Design review of a minibinder against a bacterial DUF4442 domain-containing protein

The starting design is an 86-residue minibinder that lays its second strand along a strand of a bacterial DUF4442 domain-containing protein, with its second helix resting on the neighbouring surface. All structures and binding outcomes here come from computation, not laboratory measurement.

Target: MLSQAFKQTLAMRIFTFFKIPLLSYCKPWVVKLEPNYCEAVIPLNKRTRNHVKSLYFGALAIGADMAAGAFLMDTIRRSGQKVGFIFKDFTADFLKLAKSDVHFICTEGKKVRAVVQKTIQTKKRANTTVNIIAKCPKASGDDIVARFTLTISVKALPL

Starting design: DDDDDDDDFYVVIIDPPRGGGPMRATIRYYDKDDDDADAPSLAELAKPGMQIKYDPATGQITIIMPAKGLNFQSALALLFFFDDLF

Predicted structure:
């Protein structure tokens, strides 16, 4: 029997293969997706490492997009409604070199559910900004190697 | 046959580390009709194709690119080119 984390990882990889080819190339894993906690991993390997053997800044940014996107896609699916989305704004602070597999953590599932509910109720575009952090447990323990914000803009669709 | 994204664009801003602070990257999506105080000037937006600007006083790099046929992940891909700068 497949674990919940394995099933979520497989779904993420299939979705990214068809919709986000660059993220699929990074071979992401979903470690946990709960109502208020998402943790995803991008492994450090030949595909994702730069010239100093740390994760590419682009791969770090993709990991953050994935962690927030996982909450959003799960929330939209559970709503049973057609909801379109874009990412309107993104910031990244790259603080330390990422010298091992990178874990992307978002704990703001409540904000994502609220923004999806808001656009469904009002039929107007709604925005929210979530925070994501990145850590490399093996190389630097609990140190934050990067911080991100991502503004999610959603609109309920007809039919 | 006008599509809402025909005049849309992404602005990517790369700020180098300054005063011991982090390297920062921002990506923002603009509808041409959006009224945003932080948006690039209309003259910058009117130019065709991808524009790359460098401010030698700050080291900031600004990339303005049309959004037609592209998505947010296309703008993210630009960040792969800047690993060696800082």
């Amino acid at each position: 029997m497949l674990s919940q984390a394995f099933k979520q990882t497989l779904a993420m990889r299939i979705f990214t293969f068809f919709k986000i080819p660059l993220l699929s190339y990074c071979k992401p894993w979903v470690v946990k997706l709960e109502p208020n906690y998402c943790e995803a991993v991008i492994p450090l390997n030949k595909r994702t490492r730069n010239h100093v053997k740390s994760l590419y800044f682009g791969a770090l940014a993709i990991g953050a997009d994935m962690a927030a996107g996982a909450f959003l896609m799960d929330t939209i699916r559970r709503s049973g409604q057609k909801v379109g989305f874009i990412f309107k704004d993104f910031t990244a602070d790259f603080l330390k070199l990422a010298k091992s597999d990178v874990h992307f953590i978002c704990t703001e599932g409540k904000k994502v559910r609220a923004v999806v509910q808001k656009t469904i109720q009002t039929k107007k575009r709604a925005n929210t900004t979530v925070n994501i952090i990145a850590k490399c447990p093996k190389a630097s323990g609990d140190d934050i190697v990067a911080r991100f914000t991502l503004t999610i803009s959603v609109k309920a669709l007809p039919l | 046959d006008d599509d809402d994204d025909d005049d849309d664009f992404y602005v990517v801003i790369i700020d180098p580390p300054r005063g011991g602070g982090p390297m920062r990257a921002t990506i923002r999506y603009y509808d041409k009709d959006d009224d945003d105080a932080d948006a690039p000037s209309l003259a910058e937006l009117a130019k065709p194709g991808m524009q790359i600007k460098y401010d030698p006083a700050t080291g900031q790099i600004t990339i303005i690119m049309p959004a037609k046929g592209l998505n947010f992940q296309s703008a993210l891909a630009l960040l792969f080119f800047f690993d060696d700068l800082f």

Binder M23, A25, I27 and Y29 form backbone hydrogen bonds with target F94, A92, F90 and K88, respectively. Binder R24, R28 and D34 add salt bridges. From the binder's helix, F72, L76 and F80 make largely nonpolar contacts, while Q73, D83 and D84 supply hydrogen bonds. The starting design is the first lead, and every change is made on the binder.

Step 1. Under I27L, R28Q and F80V, predicted affinity goes down sharply. In the lead, binder I27 packs on target F90, binder R28 pairs with target D89, and binder F80 covers target L22, Y56, G58, A59 and I62. The variant has no reliable pose, but valine plausibly leaves much of the ring's space empty.

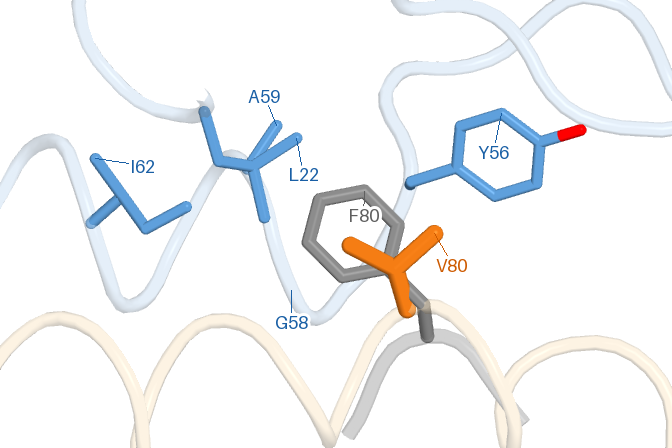
F80V beside target L22, Y56, G58, A59 and I62, with the old side chain gray, the new one orange and target residues blue. These views use one predicted model apiece and draw its polar contacts as dashes; the description keeps to bonds found in a majority of the models.

Step 2. The modelled effect of M23Q and L79I on binding is negative. Binder M23 lies against target F57 and F94, which binder L79 borders with a light touch on F57. The variant cannot be placed with confidence, though a polar amide may suit those aromatic rings less well than methionine.

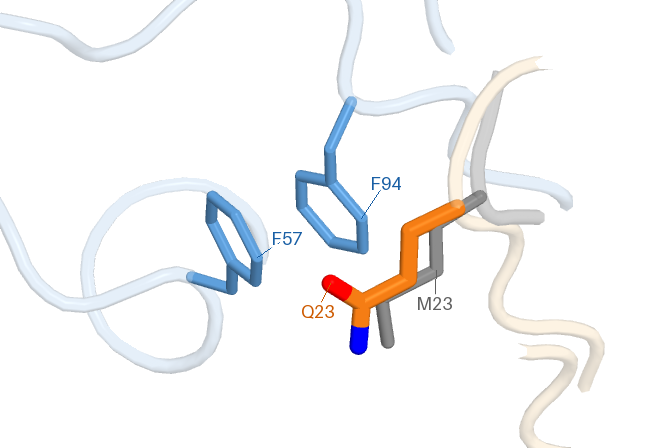
M23Q with target F57 and F94.

Step 3. The binder bearing R28Y, F72Y and D84N is predicted to stick less well than the current lead. Binder Y28 rests on target D89 without the salt bridge, and binder N84 trades a hydrogen bond to target H51 for packing on F57. Binder Y72 keeps target F87 but loses F90 and L150, perhaps because its hydroxyl fits poorly among nonpolar groups.

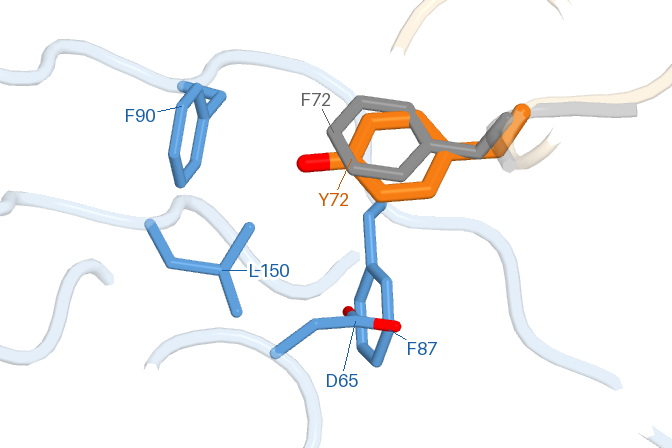
F72Y among target D65, F87, F90 and L150.

Step 4. Owing to R24Y, D34A and A77Y, the modelled complex weakens greatly. The first two changes remove the charges that pair with target D93 and K88, and the third puts a bulky ring where alanine grazes target L22. With no dependable pose, lost charge pairing and crowding both remain possible causes.

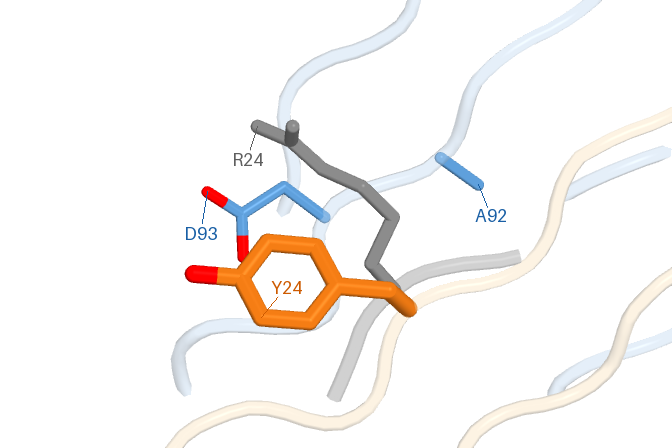
R24Y near target A92 and D93.

Step 5. Y29T and F72Y, computed against the current lead, come out negative for binding. Binder Y29 packs on target I86 and K88, a reach threonine probably cannot match. The variant's placement is uncertain, and the recurring F72Y could equally be responsible.

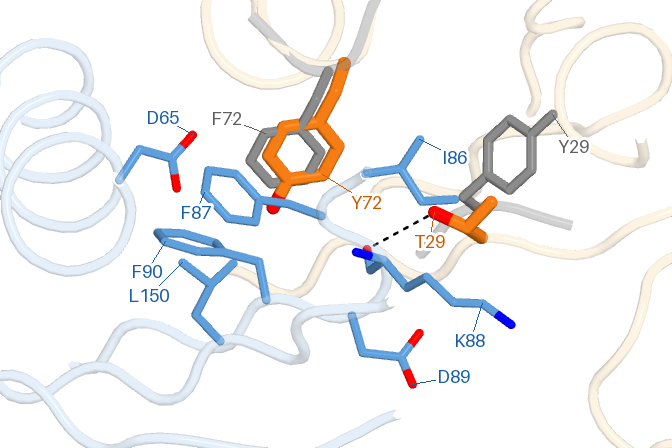
F72Y and Y29T with target I86, F87, K88, F90 and L150.

Step 6. With M23F and F82L, predicted affinity is diminished relative to the current lead. Binder M23 and F82 both meet target F57, the latter only lightly. No trustworthy pose emerges, but a rigid ring at 23 may fit between target F57 and F94 less easily than a flexible chain.

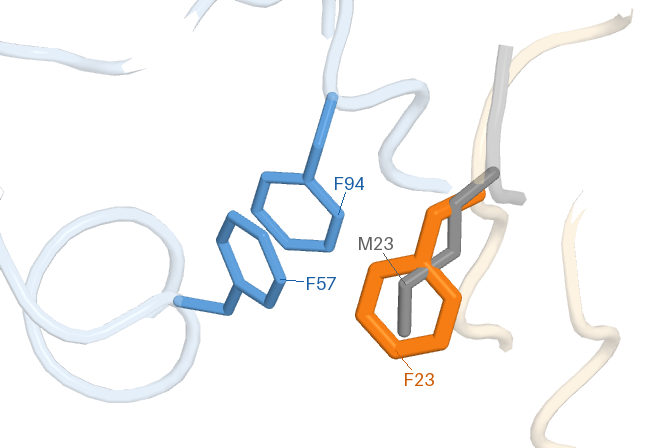
M23F against target F57 and F94.

Step 7. Under P22G, I27A and F80L, expected affinity falls steeply. Each side chain shrinks at a packing site: binder P22 on target D93 and L95, binder I27 on target F90, and binder F80 around target G58. Lost surface is a reasonable explanation, although the model settles on no pose that could confirm it.

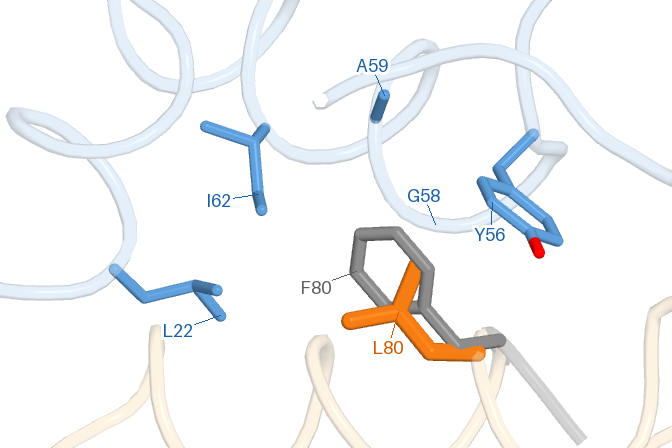
F80L beside target L22, Y56, G58, A59 and I62.

Step 8. The predicted effect of F82N and D83A is negative. Binder D83 hydrogen-bonds to target N50 and the backbone of F57, whereas alanine can only pack on F57. Binder N82 makes no lasting contact, and binder F80 slips off target L22. The missing hydrogen bonds look like the larger cost.

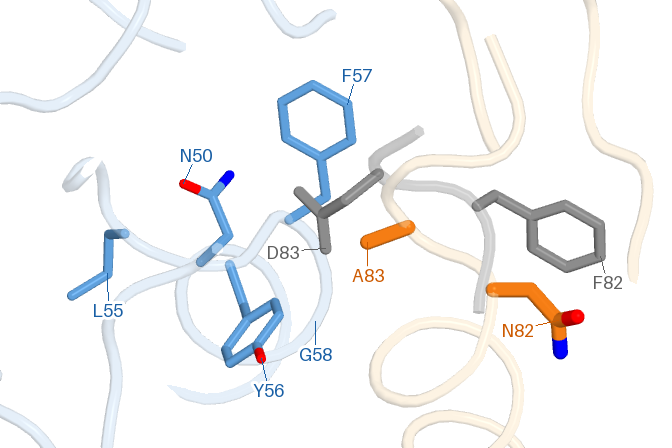
D83A and F82N near target N50, Y56 and F57.

Step 9. The binder bearing A25K, I27V and L76S is expected to stick far less well than the current lead. A long, charged lysine replaces the alanine paired with target A92, and valine offers less surface to target F90. Serine puts a hydroxyl where leucine meets target A61, I62, D65 and F90. The pose is unresolved, so the cause stays open.

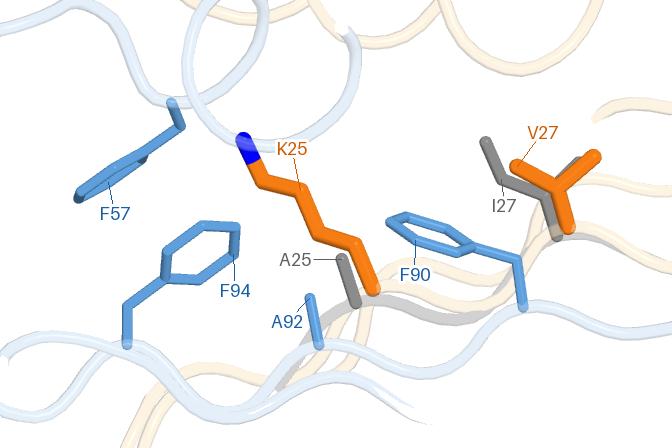
A25K and I27V with target F57, F90, A92 and F94.

Step 10. Owing to R24E, I27F and Y29M, the computed complex weakens considerably. Glutamate at binder 24 would face the like-charged target D93, while the other changes reshape the side chains lying on target F90, I86 and K88. Repulsion and poor fit are plausible, but there is no credible pose to inspect.

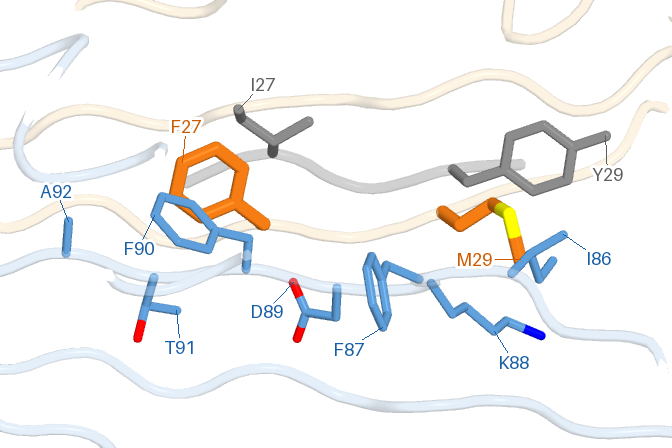
Y29M and I27F, laid onto the earlier design's pose, along target I86 to A92.

Step 11. Computed against the current lead, A77I and F80L are negative for binding. Binder I77 only brushes target I20. Binder L80 holds target Y56 and G58 but gives up L22, A59 and I62, and binder D83 stops packing on target N50. Glycine and alanine leave a shallow surface here, which a flat ring seems to cover better than leucine.

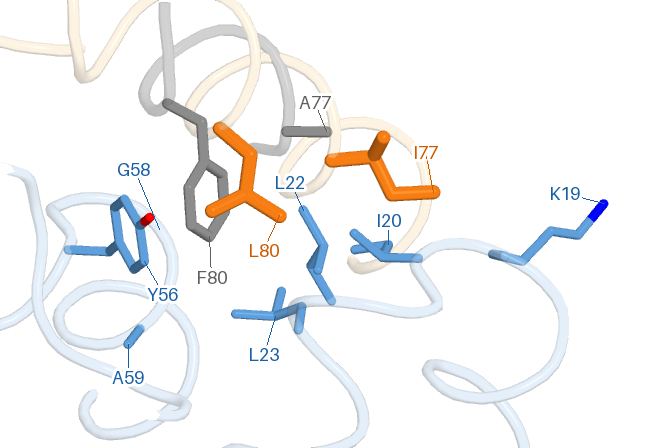
F80L and A77I near target I20, L22, Y56, G58 and A59.

Step 12. With P22L and F82M, predicted affinity is greatly improved, and this variant becomes the current lead. Where proline touches target D93 and L95, binder L22 packs on target F57, F94, L95, K96 and L97 and forms a backbone hydrogen bond with F94. Leucine has the backbone NH that proline lacks, which probably extends the strand pairing. Binder M82 just grazes target L10 and F57, while binder M50 gains target A11 and I14, and binder I52 gains target K7. The contacts point toward P22L, but neither change is tested alone.

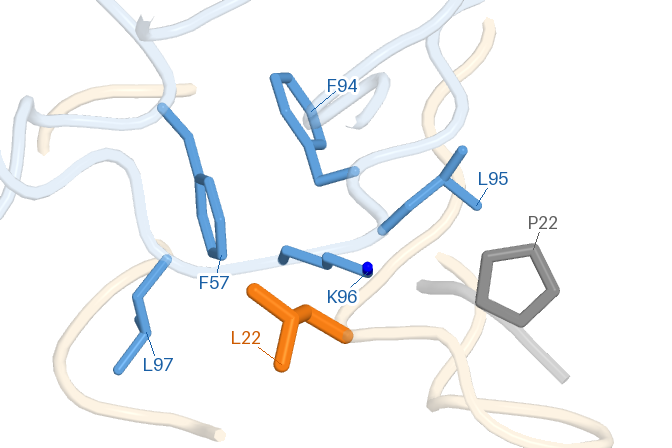
P22L with target F57, F94, L95, K96 and L97, the old binder laid onto the new pose.

Step 13. Under P48Q, Q73V and L76A, modelled affinity goes up, and all three are carried into the current lead. Binder 48 has no stable target contact before or after. Binder V73 gives up the hydrogen bond to target D65, and binder A76 only skims target G58 and A61. Binder F72 gains target D65 but loses L150, binder L85 leaves target F6, and the salt bridge from binder R28 to target D89 goes. These contacts do not explain the gain, though smaller side chains may let the helix settle more comfortably.

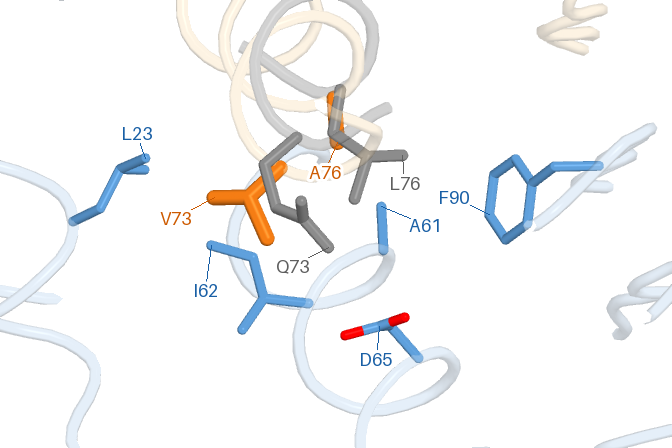
L76A and Q73V near target A61, I62, D65 and F90.

Step 14. The computed effect of A77P and D83L is strongly negative. Binder L83 loses the hydrogen bonds to target N50 and F57 and makes no steady contact. Binder P77 reaches target L22 and I62, but proline tends to distort a helix. The pose shifts, with binder L79 leaving target F57 and F94 and binder F80 exchanging target Y56 for A61.

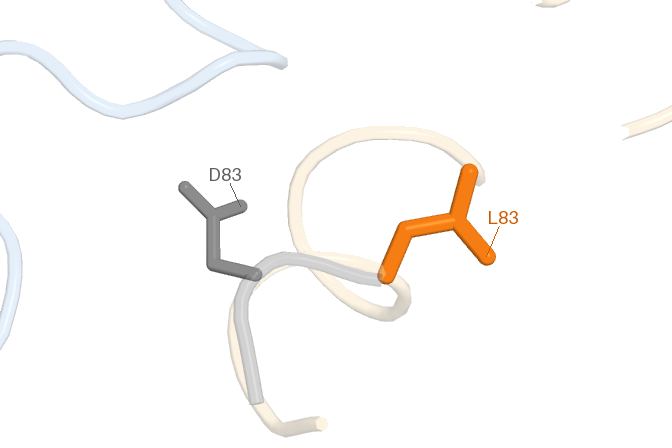
D83L, with the old binder laid onto the new pose and no target residue close enough to draw.

Step 15. The binder bearing M23I and A77G is predicted to stick less well than the current lead. Binder I23 keeps methionine's packing on target F57 and F94 and its backbone bond. Binder G77 stays clear of the target, and binder V73 gains target I20 and L22. The contacts leave the drop unexplained, although glycine may loosen the helix.

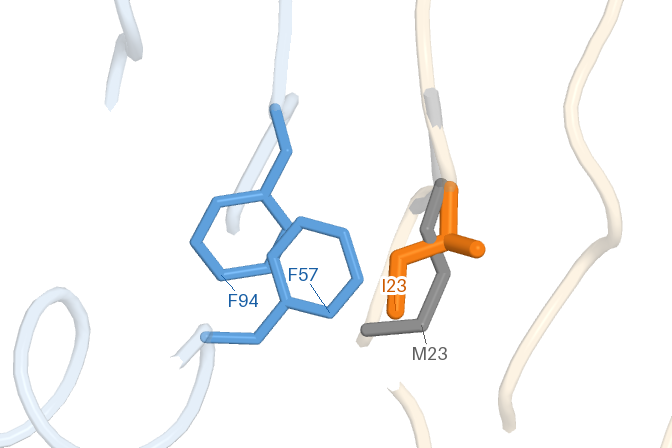
M23I with target F57 and F94.

Step 16. Owing to R24K, R28N and F80L, the predicted complex weakens markedly. Binder K24 preserves the salt bridge to target D93, and binder N28 gains a hydrogen bond to target D89. Binder L80 again loses target A59 and I62, making the missing ring the likeliest cause.

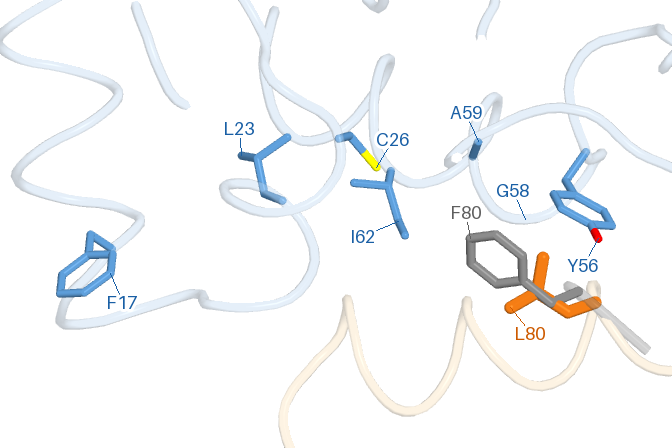
F80L among target Y56, G58, A59 and I62.

Step 17. V73T and D83Q, computed against the current lead, are negative for binding. Binder T73 picks up target L22 and I62. Binder Q83 still hydrogen-bonds to target N50 but loses the F57 backbone bond and the packing on N50 and Y56. A salt bridge between binder D31 and target K88 also disappears. Aspartate's short, charged side chain appears better matched to this loop.

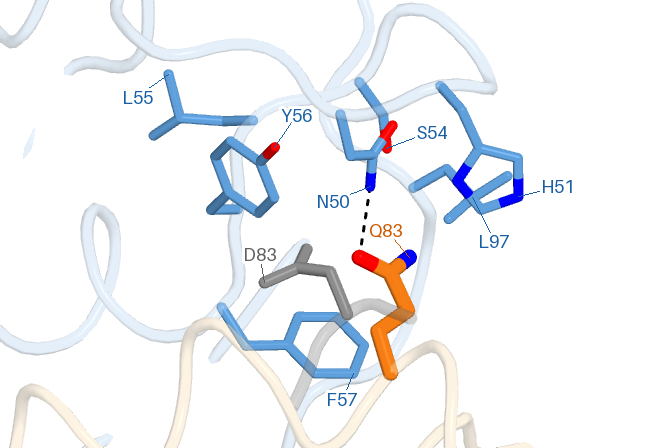
D83Q near target N50, Y56 and F57.

Step 18. With L22P, V73E and M82L, expected affinity is much diminished. Binder P22 retains only target L95 and loses the backbone bond to F94, consistent with the reading of step 12. Binder L82 has no persistent contact, binder L79 leaves target F94, and binder F80 leaves target I62. Binder E73 gains packing on target I20, L22 and I62 and a hydrogen bond to the L22 backbone, and binder R28 regains its salt bridge, apparently without making up the loss.

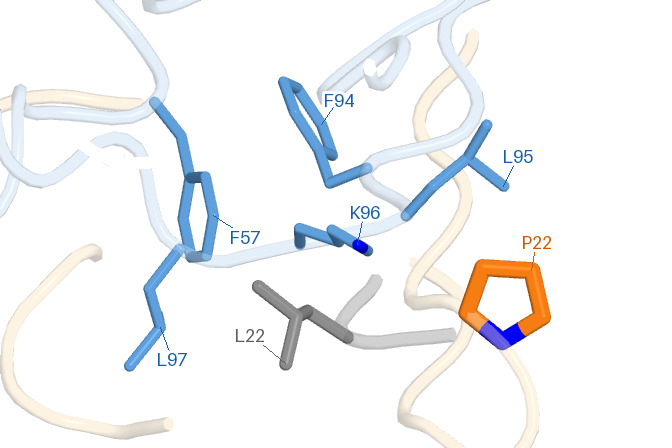
L22P with target F57, F94, L95, K96 and L97.

The best design overall comes from step 13 and carries P22L, P48Q, Q73V, L76A and F82M. Its interface is modelled with confidence, and it is predicted to bind far better than the start.

Final design: DDDDDDDDFYVVIIDPPRGGGLMRATIRYYDKDDDDADAPSLAELAKQGMQIKYDPATGQITIIMPAKGLNFVSAAALLFFMDDLF

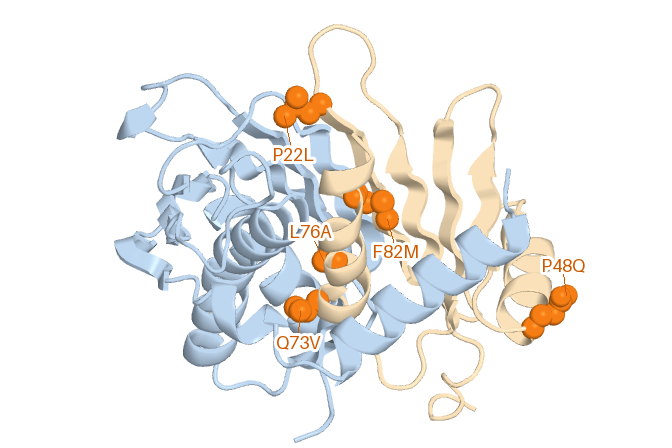
The whole final complex, with the target pale blue, the binder pale orange and side chains that differ from the start as orange spheres.

Because changes always come in groups, each positional preference is an inference. The predictions favor a binder strand paired along target K88 to F94, with a nonpolar residue at binder 22 that can donate a backbone hydrogen bond, as leucine does. They favor M23 against target F57 and F94, a small A25, I27 on target F90, and Y29 on target I86 and K88. Complementary charges flank this strand, with binder R24 facing target D93 and binder D31 and D34 facing target K88. The salt bridge from binder 28 appears dispensable.

On the binder's helix, the predictions favor phenylalanine at 72 for target F87 and F90, phenylalanine at 80 over target Y56, G58, A59 and I62, and aspartate at 83 for target N50 and the F57 backbone. Valine at 73 and alanine at 76 and 77 are compatible with the best fit. Binder M50, I52, L70, S74, L78 and F81 add packing along the target helix from K7 to F18. The changes to avoid on this evidence are proline or glycine at binder 22 or 77, a negative charge at 24, tyrosine at 72, a smaller aliphatic residue at 80, and replacing the aspartate at 83.